Side-chain substitutions in a nanobody designed against a DUF3151 protein

The target is a DUF3151 domain-containing protein from Actinomycetes, and the sequence used may represent a single domain of it. The site comprises a helical surface and a neighbouring glycine-containing loop.

Target sequence: MLAEGALADDKTVTAYAYARTGYHRGLDQLRRHGWKGFGPVPYSHQPNRGFLRCVAALARAAAAIGETDEYGRCLDLLDDCDPAARPALGL

Starting nanobody (VHH): QVQLVESGGGLVQAGGSLRLSCAASGSIGTINNMGWYRQAPGKQRELVAAILSDGSTDYADSVKGRFTISRGNAKNTVYLQMNSLSVEDTAVYYCAASVDVRLKSSGGYLLTAYWGQGTQVTVSS

All structures and outcomes here are in silico predictions, not measurements. Residues are numbered sequentially along each chain, without an antibody scheme.

In the starting design, which serves as the first lead, the target loop from Trp35 to Pro40 meets all three CDRs and the framework. Target Lys36 is held by binder Asn33, Ala50, Leu52 and Asp58, while target Phe38 lies against binder Tyr37, Ala96, Ser98, Ala113 and Trp115. The long CDR3 also reaches the helices, contacting target Tyr16, Arg20, Tyr23, Glu70 and Arg73.

1. Per the model, S98E probably impairs recognition of the target severely. Ser98 of CDR3 rests against target Gly37 and Phe38, and with glutamate there the binder cannot be placed reliably. A longer, charged side chain is likely to fit poorly so close to the loop backbone and an aromatic ring. Serine is retained.

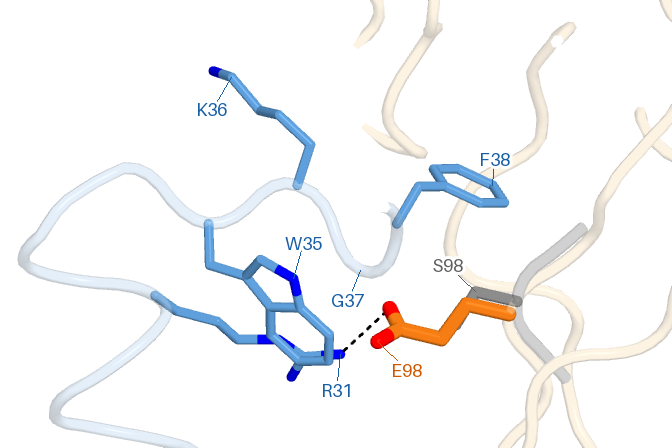
Binder substitution S98E beside target Gly37 and Phe38, with the old side chain gray, the new one orange and target residues blue. Each close-up shows one of several predicted models, with close polar atoms joined by dashes; only those that persist from model to model count as bonds in the text.

2. If V101Q were made, predicted binding would be essentially untouched. Val101 of CDR3 lies against target Arg73, which glutamine only grazes. Elsewhere, binder Asn33 gains packing against target Lys36, and binder Trp115 parts from target Phe38 and Gly39. These shifts appear either minor or mutually compensating, and the current lead stands.

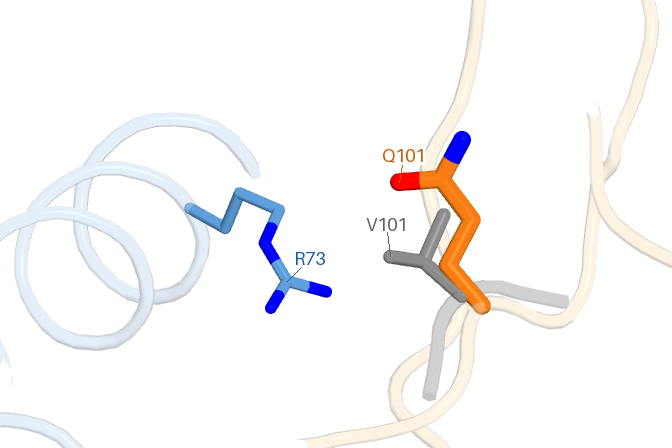
Binder substitution V101Q beside target Arg73.

3. With V101I, the binder is expected to bind about equally well. Isoleucine keeps the contact that valine makes with target Arg73, and its extra carbon brings no evident benefit. Since glutamine is also tolerated, this position seems undemanding. The substitution is not adopted.

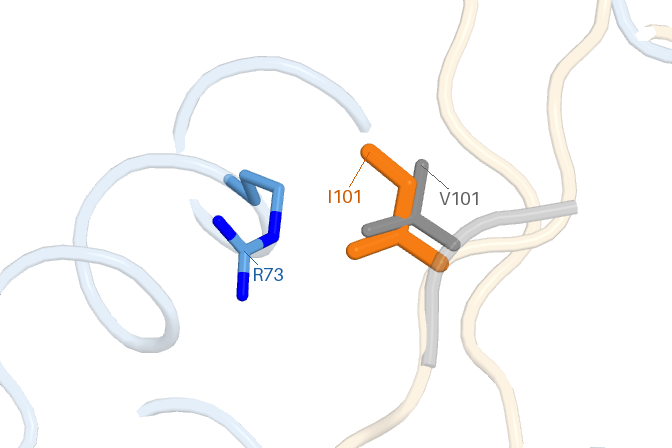
Binder substitution V101I beside target Arg73.

4. The model indicates that A50W+S105M probably impairs recognition. In the current lead, Ala50 of CDR2 touches target Lys36, and Ser105 of CDR3 hydrogen-bonds to target Tyr16 and Glu70. The variant yields no trustworthy complex. Tryptophan may crowd the loop, and methionine lacks the serine hydroxyl, but the two effects cannot be separated. Both substitutions are dropped.

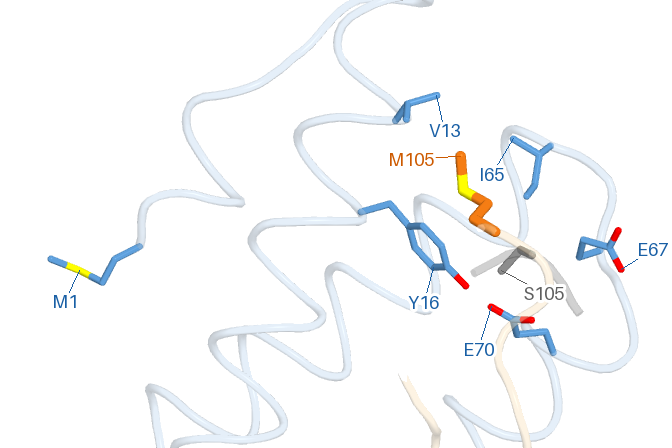
Binder substitution S105M near target Tyr16, Ile65, Glu67 and Glu70.

5. If K104M were made, modelled binding would stay much the same. Lys104 of CDR3 makes only glancing contact with target Glu67 and Glu70, which may be why its charge is dispensable here. Met104 hydrogen-bonds to target Glu70 through its backbone, while binder Trp115 loses contact with target Gly39. The current lead keeps its lysine.

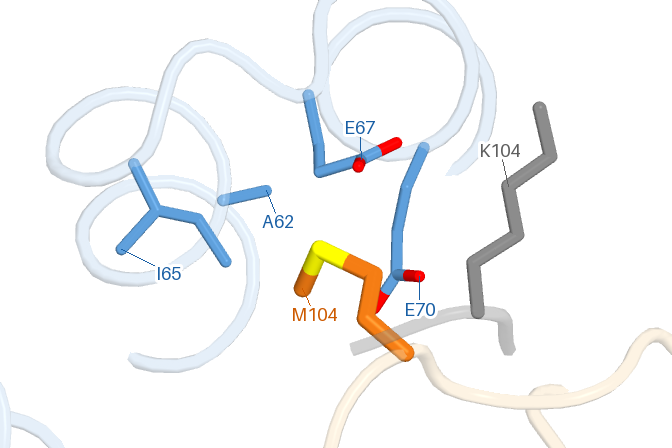
Binder substitution K104M near target Glu67 and Glu70.

6. If N33D is made, the binder is predicted to bind worse. Asn33 of CDR1 hydrogen-bonds to the backbone of target Lys36, whereas the aspartate variant has no well-defined binding mode. The two side chains are almost the same size, so the likely difficulty is a negative charge placed near the backbone carbonyls of the loop. Asparagine stays.

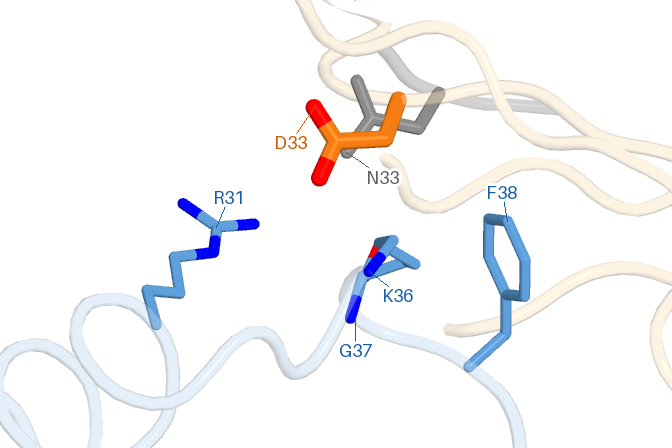
Binder substitution N33D near target Lys36, Gly37 and Phe38.

7. Per the model, L52E+S105H probably leaves recognition intact. In CDR2, the packing of Leu52 against target Lys36 becomes a salt bridge from Glu52. In CDR3, His105 exchanges the serine's hydrogen bonds to target Tyr16 and Glu70 for one to Glu67, and lies against target Ile65 and Glu67. Binder Asn33 and Ser106 add packing against target Lys36 and Arg20, respectively. The substitutions may each be neutral or may cancel, and neither is kept.

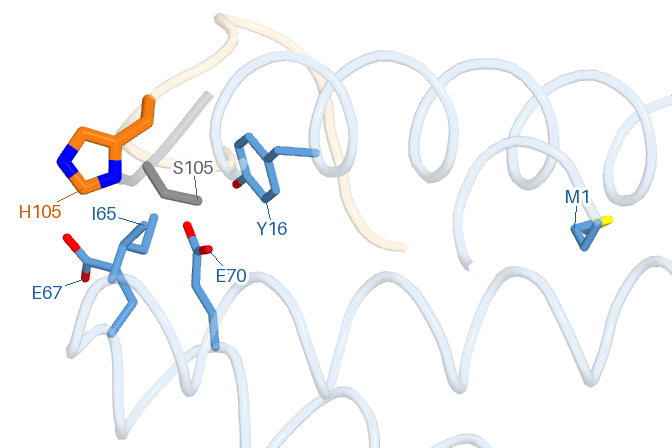
Binder substitution S105H near target Tyr16, Ile65, Glu67 and Glu70.

8. If N33D+V101I were made, predicted binding would be compromised. Binder Asn33 and Val101 contact the target's Lys36 backbone and Arg73, respectively, but the variant's placement is too uncertain to assign new contacts. Because V101I alone is neutral and N33D alone is harmful, the aspartate is the probable cause. The current lead is unchanged.

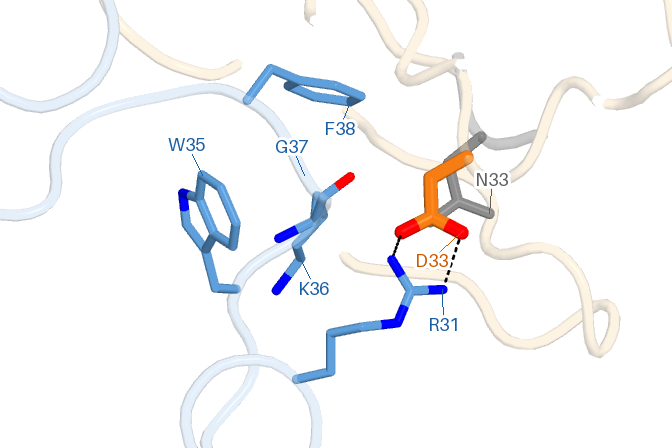
Binder substitution N33D beside the target loop from Trp35 to Phe38.

9. With L103T, the binder is expected to bind better. Both leucine and threonine at this CDR3 position lie against target Glu70, so the contacts do not explain the gain. A smaller, hydroxyl-bearing side chain may simply be a better neighbour for a carboxylate than a purely hydrophobic one. This variant becomes the current lead.

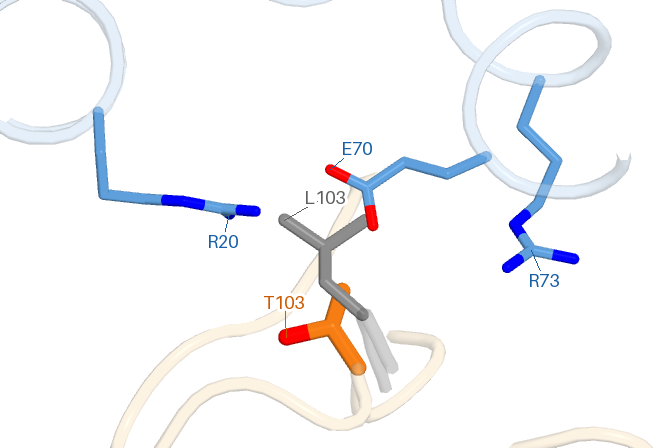
Binder substitution L103T near target Arg20, Glu70 and Arg73.

10. In the model, N33D probably impairs recognition severely when added to the lead carrying Thr103. Binder Asn33 still bonds to the backbone of target Lys36 in that lead, and aspartate again leaves no dependable complex. The improvement in CDR3 evidently does not offset an acid beside the target loop, and N33D is discarded.

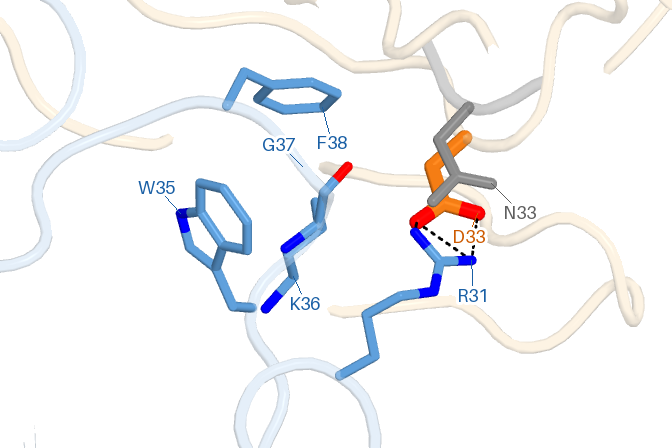
Binder substitution N33D near target Arg31, Lys36 and Phe38.

11. If D58Y were made, computed binding would be weakened. Asp58 of CDR2 both touches target Lys36 and forms a salt bridge with it, whereas tyrosine preserves only the packing. Binder Ser106 gains a hydrogen bond to target Tyr16, and binder Trp115 loses contact with target Phe38. Removing a negative charge near the lysine is a plausible cause, and Asp58 is retained.

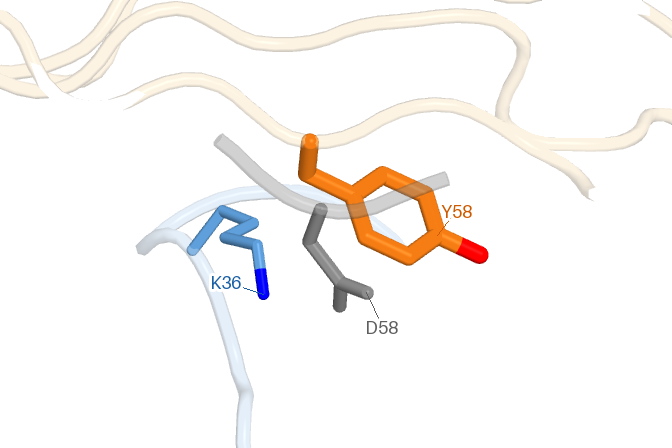
Binder substitution D58Y beside target Lys36.

12. If L110F is made, the binder is predicted to bind worse. Leu110 of CDR3 sits among target Tyr23, Arg73 and Cys74 on the helices. Phenylalanine keeps these neighbours and reaches target Leu77, and binder Ser105 gains contact with target Glu67. The added contacts do not account for the decline, although a rigid ring may fit this recess less well than a branched chain. Leucine remains.

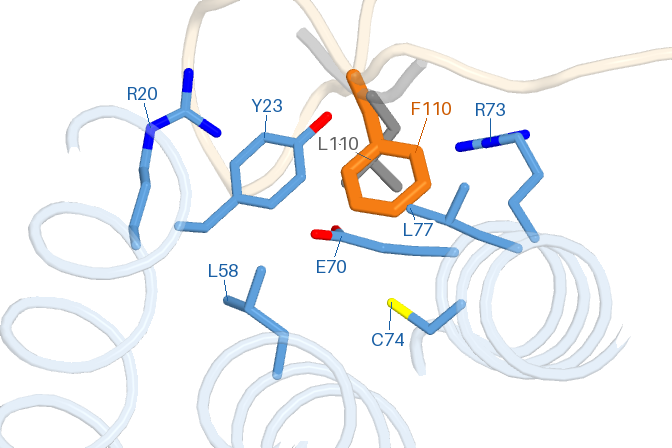
Binder substitution L110F among target Tyr23, Arg73, Cys74 and Leu77.

13. Per the model, N33Y+L110D probably impairs recognition greatly. The pair replaces both the amide that bonds to the backbone of target Lys36 and the leucine seated among target Tyr23, Arg73 and Cys74, and no credible arrangement emerges. Bulk beside the loop or a carboxylate in a largely hydrophobic recess could each be responsible. Neither is carried forward.

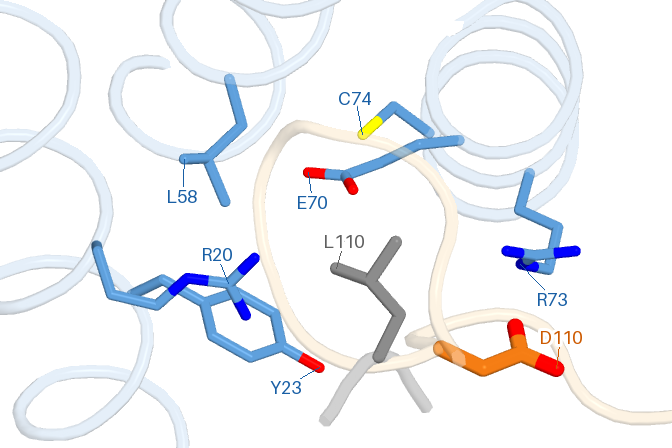
Binder substitution L110D, laid onto the earlier design's pose, among target Tyr23, Arg73 and Cys74.

14. If N33D+Y109R were made, predicted binding would be badly compromised. In the current lead, binder Asn33 bonds to the target loop, and the backbone of CDR3 Tyr109 bonds to target Arg20. The variant's contacts cannot be determined. N33D alone causes a large loss in this background, so little can be concluded about Y109R. The current lead stands.

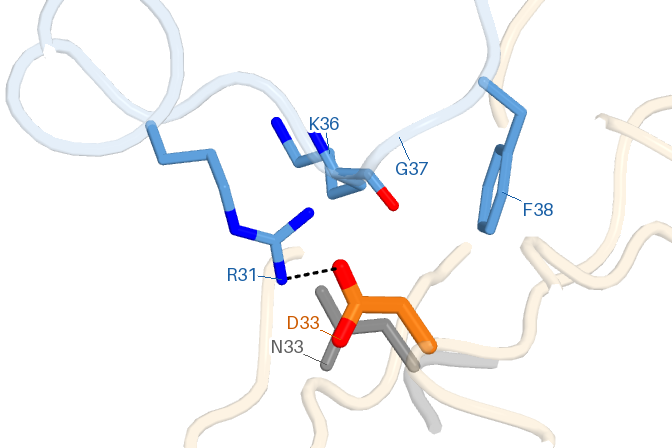
Binder substitution N33D near target Arg31, Lys36, Gly37 and Phe38.

15. With T103D+G108S, the binder is expected to bind far worse. Binder Thr103 lies against target Glu70, and binder Gly108 just brushes target Arg20, but the variant has no reliable position on the target. Asp103 could be repelled by the glutamate, and Ser108 could alter the shape of CDR3. Neither effect is isolated, and both substitutions are dropped.

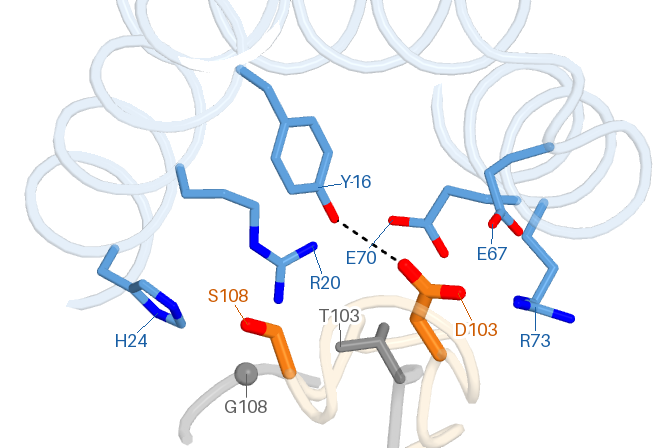
Binder substitutions T103D+G108S near target Tyr16, Arg20, Glu70 and Arg73.

16. The model suggests that S98I+T103R impairs recognition severely. Binder Ser98 adjoins target Gly37 and Phe38, and binder Thr103 adjoins target Glu70. Although arginine might in principle pair with that glutamate, no convincing complex results. Crowding at position 98 would agree with the S98E result, but the arginine may also contribute. The pair is not adopted.

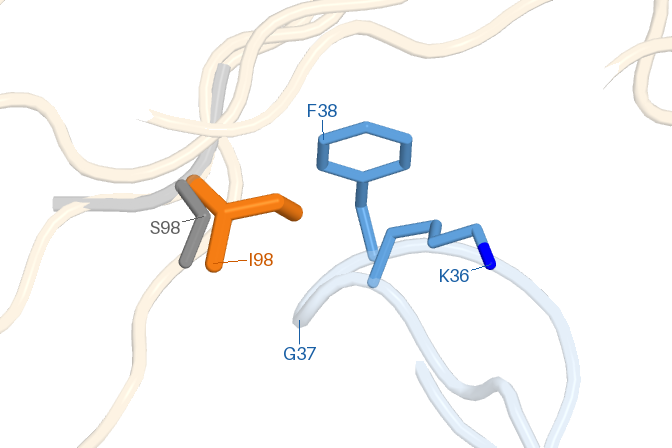
Binder substitution S98I, laid onto the earlier design's pose, beside target Lys36, Gly37 and Phe38.

17. If G108F+A113T were made, predicted binding would be improved. Where binder Gly108 scarcely reaches target Arg20, Phe108 lies against target Tyr16, Arg20, Tyr23 and Leu58. Binder Thr113 only skims target Gly37, Phe38 and Asp80, whereas alanine rests on Phe38. Around the loop, binder Asn33 and Leu47 gain contact with target Phe38, and binder Tyr37 bonds to the backbone of target Gly39. Binder Asp58 loses its salt bridge, and binder Leu111 and Trp115 lose contact with target Gly37 and Phe38, respectively. Burial of the new ring is an attractive explanation, but neither substitution is tested alone. Both enter the current lead.

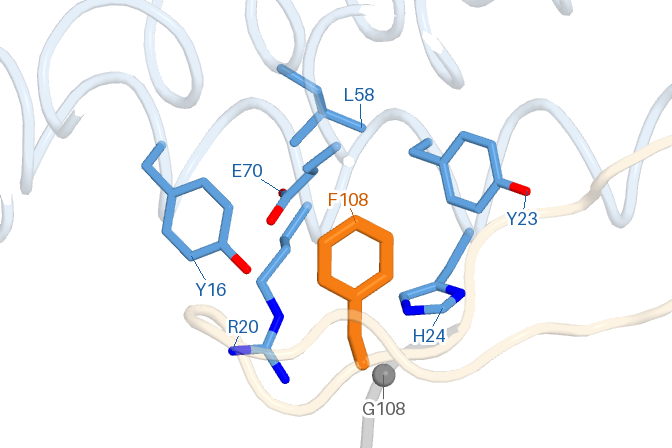
Binder substitution G108F among target Tyr16, Arg20, Tyr23 and Leu58.

18. If L52Y is made, the binder is predicted to bind far better. Leu52 of CDR2 touches only target Lys36, while tyrosine spans Lys36 and Phe38, its ring plausibly suiting both the lysine's aliphatic stem and the aromatic side chain. Binder Asp54 and Lys104 gain salt bridges to target Lys36 and Glu67, respectively, and binder Ser105 trades contact with target Glu67 for a hydrogen bond to Tyr16. Binder Asn33 loses its backbone hydrogen bond and its contact with target Phe38, suggesting that N33D suffers more from added charge than from a missing bond. L52Y is kept.

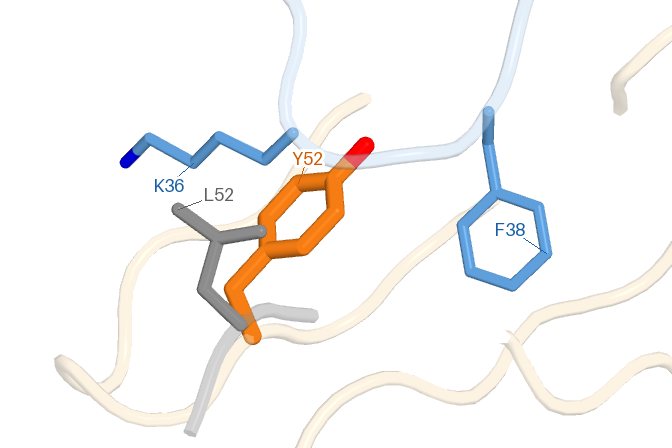
Binder substitution L52Y beside target Lys36 and Phe38.

The best design overall carries L52Y+L103T+G108F+A113T. Its interface is modelled with confidence, and it is predicted to bind far better than the starting nanobody.

Final sequence: QVQLVESGGGLVQAGGSLRLSCAASGSIGTINNMGWYRQAPGKQRELVAAIYSDGSTDYADSVKGRFTISRGNAKNTVYLQMNSLSVEDTAVYYCAASVDVRTKSSGFYLLTTYWGQGTQVTVSS

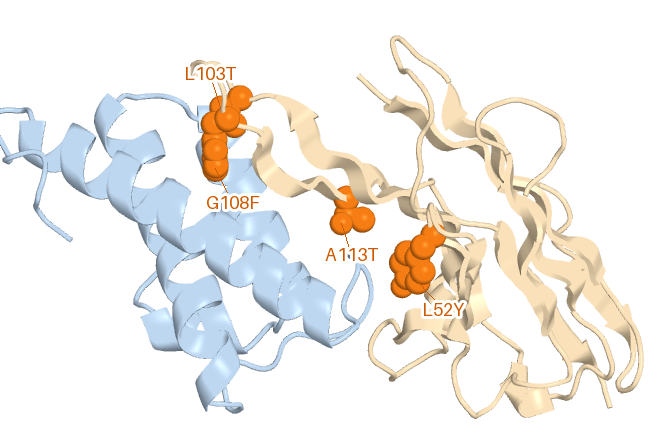
The whole final complex, with the target pale blue, the binder pale orange and side chains that differ from the start as orange spheres.

The predictions favor a binder that holds both the loop and the helices. At the loop, they favor an aromatic side chain at binder position 52 across target Lys36 and Phe38, with acidic or polar partners for the lysine, here binder Asp54 and Ser56. Binder Tyr37 and Leu47 and the small Ala50, Ala96 and Ser98 surround the phenylalanine. On the helices, they favor a small polar residue at binder position 103 beside target Glu70, and leucine at 110 among target Tyr23, Arg73 and Cys74. Binder Phe108, introduced together with Thr113, covers target Arg20, Tyr23, His24 and Leu58. The CDR3 backbone bonds to target Arg20, Tyr23 and Arg73, while binder Asp100 and Lys104 pair with target Arg31 and Glu67.

Binder positions 101 and 104 tolerate the substitutions tried. The predictions disfavor aspartate at 33, glutamate at 98, tyrosine at 58 and phenylalanine at 110. On the weaker evidence of paired substitutions, they also argue against bulk at 50 or 98 and against acids at 103 or 110.